Researcher: The target is a bacterial DUF3303 domain-containing protein, or possibly one domain of it: MKKFMVIETFRSGCKDLVYKRFEEKGRLLPQGLNFVESWLEKDGKRCFQLMETNNFSLFEIWIQNWNDLVDFEVIEIGEKPRAK

The starting design is a 93-residue minibinder: NREKEIRRALKLLKKLKREEKDPKAFELFNYIIIFIYLTEIEDKTNLKQVVKKFKKLKKSIFEKVKKEVEKKADEEEIKIFNEYYDKIIKKIN

Backbone model:
């Protein structure tokens, strides 16, 4: 499965609405797009979310469920960096 | 070409979704947009899930959304919308 880092920026005043929709409806993921893990930025303005899929088009579909509340950037993850 | 026509119809539908104040009409706009995307990528599994969402919505909401599109769409946009709308109606009957 290809891996992606999704940067989710809450639109102004929408953070609580995101959590409310999540509680009521879940992540609203299409079949074939998988959630792995997420982390909230320390100031709470953004969420960094690790996801997997072999079909990049599923992001467009999933984003429709959230793009009234959240701005998205989807970045494909390559190989692990070398440790120093 | 047809891809450009679909993208133009989707742009209108996304605008109407963004402006919609009725939560049920907002939901229907959302799933029509998703249905169009899923149809174009031929994702039969996810299409079945969206059809289940359509079946839970009242006929009056479908009529409302159709009228809103008819007020704002030009001839090209309404032709594309009606193609997908008719497919949806056939699947929920």
């Amino acid at each position: 499965m290809k891996k992606f880092m999704v940067i989710e920026t809450f639109r102004s005043g929408c953070k609580d609405l995101v959590y409310k929709r999540f509680e009521e409806k879940g992540r609203l993921l299409p079949q074939g797009l998988n959630f792995v893990e997420s982390w909230l930025e320390k100031d709470g303005k953004r969420c960094f979310q690790l996801m997997e899929t072999n079909n990049f088009s599923l992001f467009e579909i999933w984003i429709q469920n959230w793009n009234d509340l959240v701005d998205f950037e989807v970045i494909e993850i390559g190989e692990k960096p070398r440790a120093k | 070409n047809r891809e450009k026509e679909i993208r133009r119809a989707l742009k209108l539908l996304k605008k109407l979704k963004r402006e919609e104040k009725d939560p049920k009409a907002f939901e229907l706009f959302n799933y029509i947009i998703i249905f169009i995307y899923l149809t174009e990528i031929e994702d039969k599994t996810n299409l079945k899930q969206v059809v289940k969402k359509f079946k839970k919505l009242k006929k009056s909401i479908f009529e409302k959304v159709k009228k809103e599109v008819e007020k704002k769409a030009d001839e090209e946009e309404i032709k594309i919308f009606n193609e997908y709308y008719d497919k949806i109606i056939k699947k929920i009957n």

Where do they meet?

Modeller: The complexes are models and the binding outcomes are predictions, so nothing here is measured. The site centres on a helical stretch of the target carrying S57, L58, E60, I61, Q64 and N65, with loop residues P30, Q31 and D68 nearby. The binder's second helix lies against it, flanked by contacts from the first and third. Each step mutates the binder and is compared with the parent sequence, the best design so far.

Researcher: What happens with F26R and N46L?

Modeller: Predicted affinity is far lower. In the parent sequence, F26 rests against target D68, while N46, on the third helix, contacts target P30 and Q31 and hydrogen-bonds to the Q31 backbone. Leucine's side chain cannot make that bond. The variant has no reliable docked arrangement, however, so its contacts are unknown, and either mutation could be responsible.

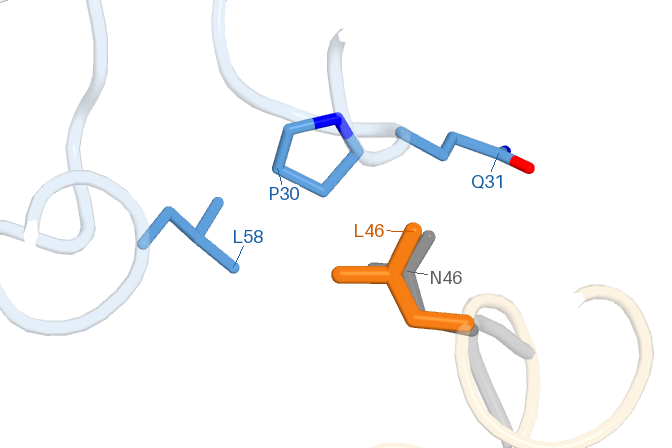
N46L overlaid on the parent pose near target P30, Q31 and L58, with the old side chain gray, the new one orange and target residues blue. Here and below, any dashes link polar atoms that lie close in one sampled model; the text goes by what most predictions agree on, which may be fewer bonds.

Researcher: And N30H with Y37N?

Modeller: The pair is predicted to be strongly deleterious, and its placement is uncertain. Both positions are on the second helix, where N30 hydrogen-bonds to target N65, and Y37 lies across target E60, I61 and Q64, hydrogen-bonding to E60. Asparagine would cover much less of that surface, and histidine may not reproduce the bond to N65.

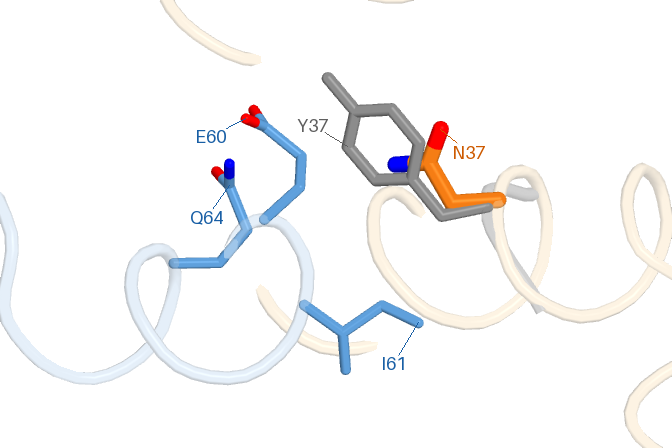
Y37N overlaid on the parent pose, with target E60, I61 and Q64.

Researcher: How do K14F and I34V fare?

Modeller: They underperform badly in silico, with no dependable complex. K14, on the first helix, forms a salt bridge with target E60, which uncharged phenylalanine cannot keep. I34 sits against target I61 and Q64, and valine's shorter reach could loosen that fit.

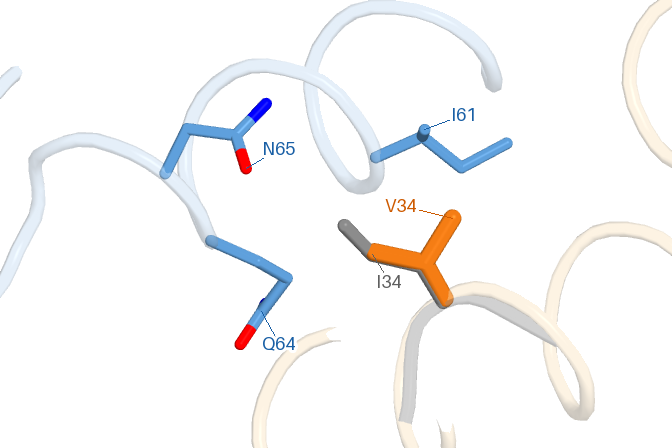
I34V overlaid on the parent pose, with target I61, Q64 and N65.

Researcher: What about K17L and N46W?

Modeller: This step has much lower predicted affinity, and the binding geometry is unresolved. K17, also on the first helix, donates a hydrogen bond to the backbone of target Q64. Leucine has no side-chain donor, and tryptophan is far bulkier than the asparagine beside the target's loop, so both backbone bonds may be at risk.

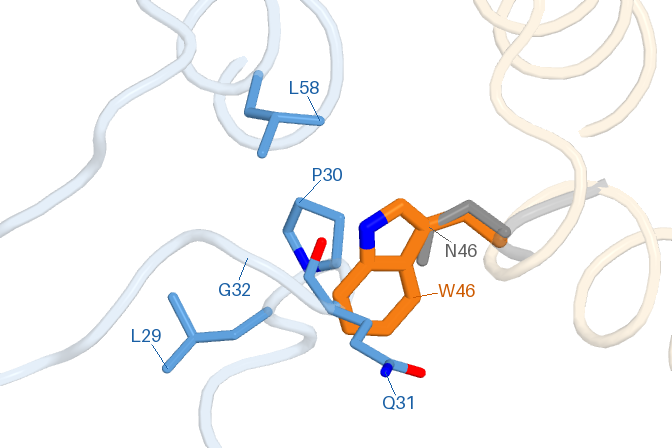
N46W overlaid on the parent pose, with target L29, P30, Q31, G32 and L58.

Researcher: Next comes K14N with L38M.

Modeller: That combination is predicted to be deleterious. M38 still meets target I61, as leucine does. N14, though, gives up the salt bridge to target E60 and only grazes Q64 and N67, and binder Y37 also loses its hydrogen bond to E60. Weaker engagement of that glutamate is a plausible cause, although the methionine may contribute.

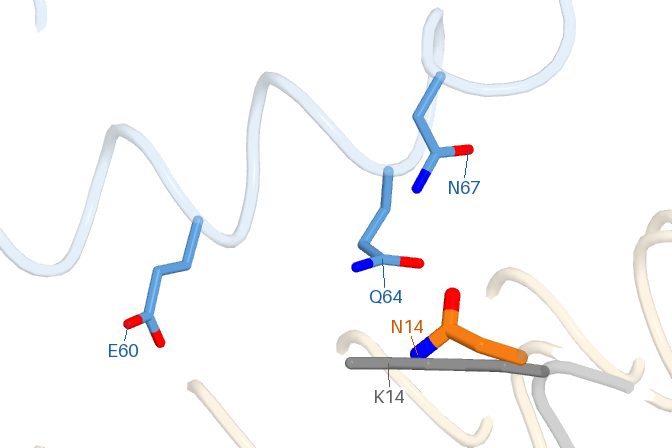
K14N with target E60, Q64 and N67.

Researcher: And K14H with L38T?

Modeller: Predicted affinity falls sharply, and the binder cannot be placed with confidence. Histidine is shorter than lysine and mostly uncharged at neutral pH, making it a poor salt-bridge partner for target E60. Threonine offers target I61 less nonpolar surface than leucine. Either could matter.

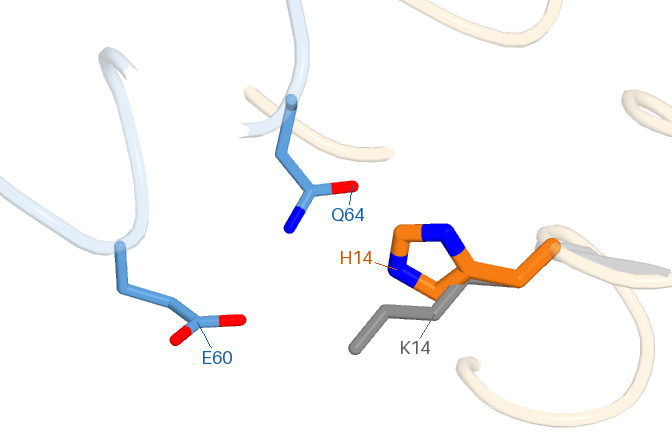
K14H overlaid on the parent pose, with target E60 and Q64.

Researcher: What do N30K and T45V do?

Modeller: They are predicted to be highly deleterious, leaving no trustworthy model of the contacts. Lysine replaces the compact amide bonded to target N65 with a long, charged chain. T45 touches target Q31 from the third helix, and valine keeps its shape but lacks its hydroxyl. The two effects cannot be separated.

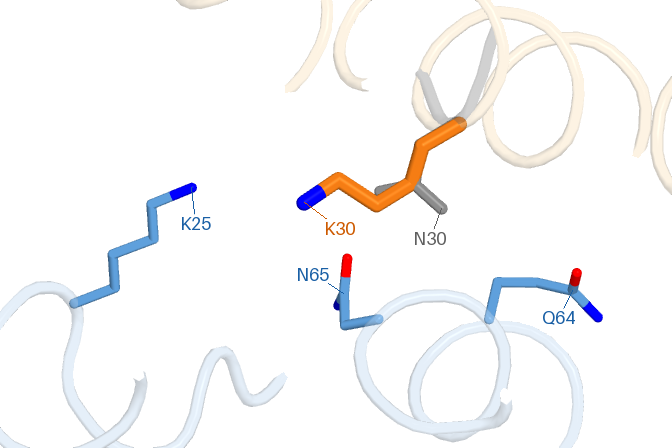
N30K overlaid on the parent pose, with target K25, Q64 and N65.

Researcher: How about K17W and D43R?

Modeller: This variant underperforms by a wide margin in silico, and its docking is uncertain. A rigid indole may be unable to reach the target's Q64 backbone as flexible lysine does. D43, in a binder loop, only brushes target L58, but arginine reverses its charge and adds bulk, so it may contribute too.

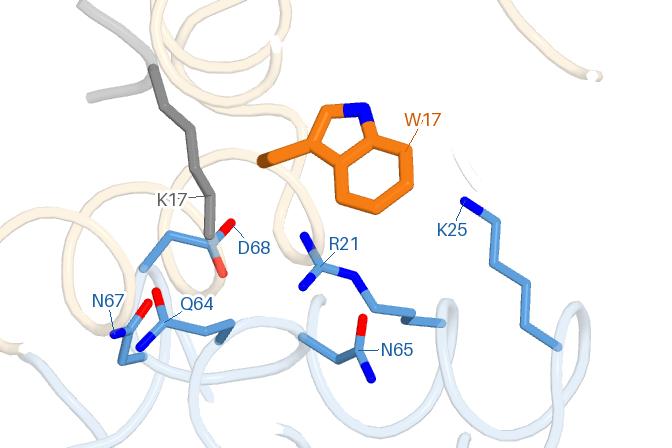
K17W overlaid on the parent pose, with target R21, K25, Q64, N65, N67 and D68.

Researcher: Then Y31L and N46D?

Modeller: Predicted affinity is much lower, with no convincing placement. Binder Y31 makes only glancing contact with target N65. Aspartate matches N46 in size but is charged and lacks the amide's donor group. Every replacement so far at 46 accompanies a large loss, which suggests that asparagine suits the target's Q31 backbone, though none is tested alone.

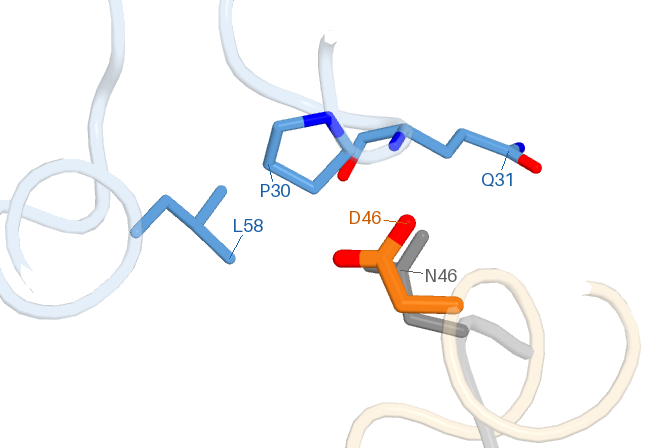
N46D overlaid on the parent pose, with target P30, Q31 and L58.

Researcher: What follows from F26V and Y37F?

Modeller: A strongly deleterious prediction, without a well-defined complex. Valine shrinks the side chain facing target D68, and phenylalanine removes the hydroxyl bonded to target E60. This pairing cannot show which change matters.

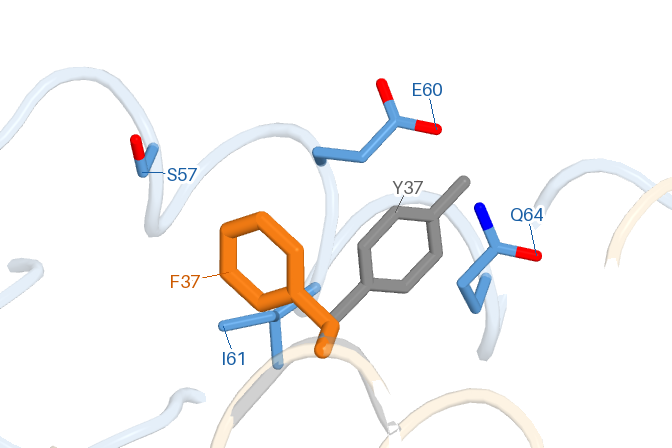
Y37F overlaid on the parent pose, with target S57, E60, I61 and Q64.

Researcher: And I41M with I61D?

Modeller: The variant far outperforms in silico and becomes the parent sequence. On the second helix, I41 reaches only target S57, whereas M41 also lies against target L58 and I61. Its longer, flexible chain appears to suit that hydrophobic patch. The binder's own position 61, on its fourth helix, makes no lasting contact before or after. Methionine is the more visible explanation, but an indirect effect of aspartate remains possible.

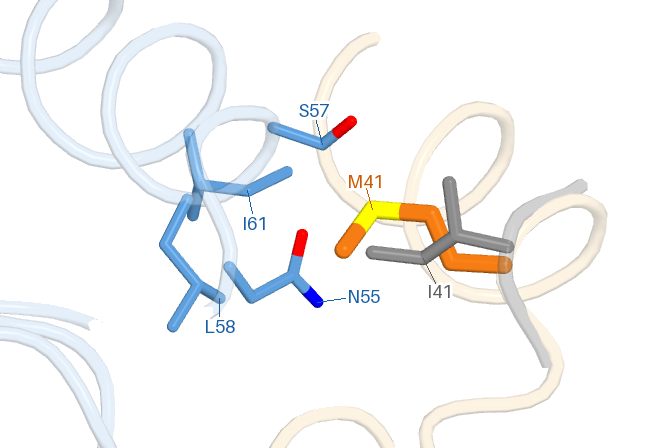
I41M with target N55, S57, L58 and I61.

Researcher: What about Y37L and N93Q?

Modeller: Predicted affinity is higher, and both are carried forward. In the current parent sequence, Y37 hydrogen-bonds to target E60 and touches I61. Leucine forgoes the bond but nestles against both residues, so the hydroxyl is dispensable here, and a compact nonpolar fit may serve better. Position 93, at the binder's end, stays clear of the target, and its share is unknown.

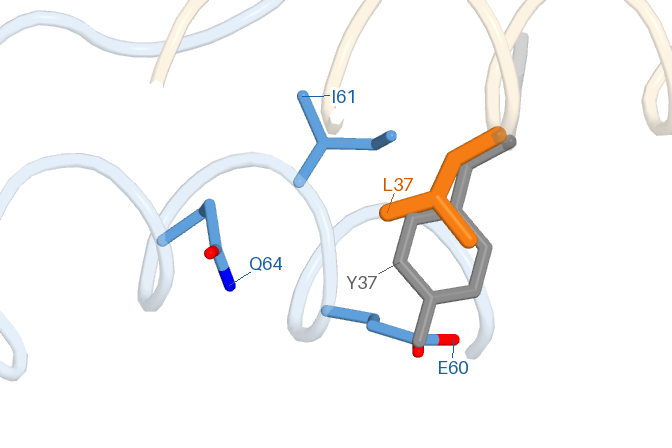
Y37L with target E60, I61 and Q64.

Researcher: How do L12F and Y31D compare?

Modeller: They are predicted to be beneficial and join the parent sequence. Position 12, on the first helix, has no persistent target contact with either residue, and D31 loses tyrosine's faint touch on target N65. The contacts do not explain this gain.

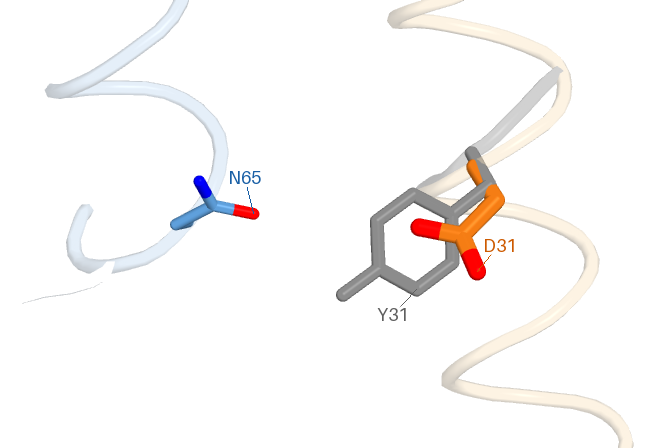
Y31D with target N65.

Researcher: And V50L with K71E?

Modeller: The step is predicted to be neutral, so the parent sequence stays. These positions, on the third and fourth helices, remain off the interface. Binder I34 picks up contact with target I61, without an appreciable predicted benefit.

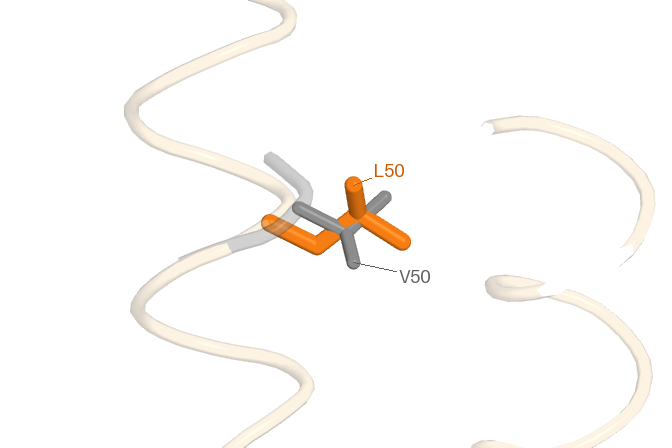
V50L, with no target residue close enough to draw.

Researcher: What happens with K17M and L37M?

Modeller: Predicted affinity drops steeply. M17 loses the hydrogen bond to the target's Q64 backbone and merely skims that residue. M37 touches target I61 and Q64 instead of E60 and I61. Elsewhere, a salt bridge that the parent sequence now makes from binder R7 to target E60 disappears, as does M41's contact with target L58. The disturbance seems to spread along the interface, and either mutation could start it.

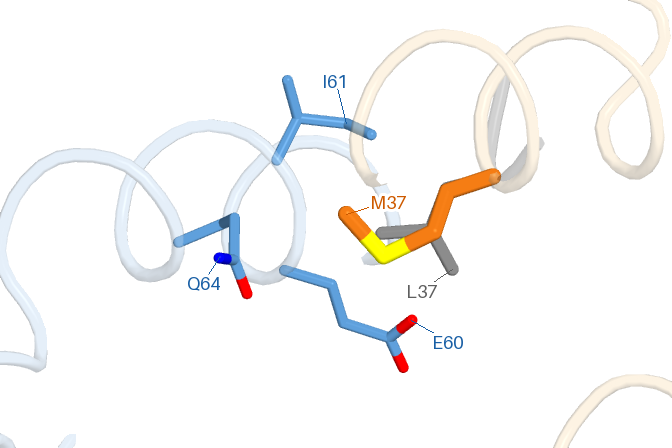
L37M with target E60, I61 and Q64.

Researcher: And L37K with M41T?

Modeller: They underperform in silico. K37 gains a salt bridge to target E60 and still touches I61, but binder R7 loses its own bridge to E60, so one charge pair replaces another. T41 retains only a slight contact with target S57, giving up L58 and I61. That lost hydrophobic coverage may explain the decline, though lysine could contribute.

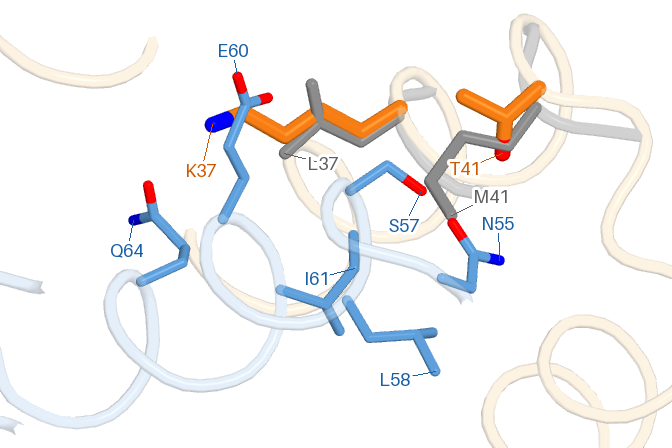
L37K and M41T with target N55, S57, L58, E60, I61 and Q64.

Researcher: Which design comes out best overall?

Modeller: The one carrying L12F, Y31D, Y37L, I41M, I61D and N93Q. It far outperforms the start in silico, and its interface is modelled with confidence: NREKEIRRALKFLKKLKREEKDPKAFELFNDIIIFILLTEMEDKTNLKQVVKKFKKLKKSDFEKVKKEVEKKADEEEIKIFNEYYDKIIKKIQ

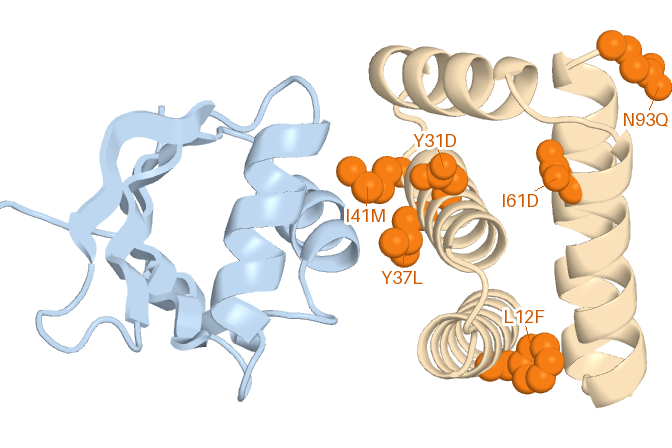
The whole final complex, with the target pale blue, the binder pale orange and side chains that differ from the start as orange spheres.

Researcher: What does this target want from a binder?

Modeller: The predictions favor nonpolar coverage from the second helix: a long, flexible methionine at 41 across target S57, L58 and I61, leucines at 37 and 38 against target I61, and isoleucines at 33 and 34 against target Q64.

Around that core, they favor well-placed polar groups. Binder K17 bonds to the target's Q64 backbone, N30 to Q64 and N65, and N46 to the Q31 backbone. Binder R7 pairs with target E60, and E27 with target K25. F26 against target D68 and T45 against target Q31 complete the edges.

Because mutations come in pairs, the cautions are inferences. The predictions argue against replacing K14, K17, F26, N30 or N46, or putting a small polar residue at 38 or 41. At 37, leucine is the only replacement that accompanies a predicted gain, and adding a salt bridge there is not worth pursuing at the expense of the neighbouring hydrophobic fit.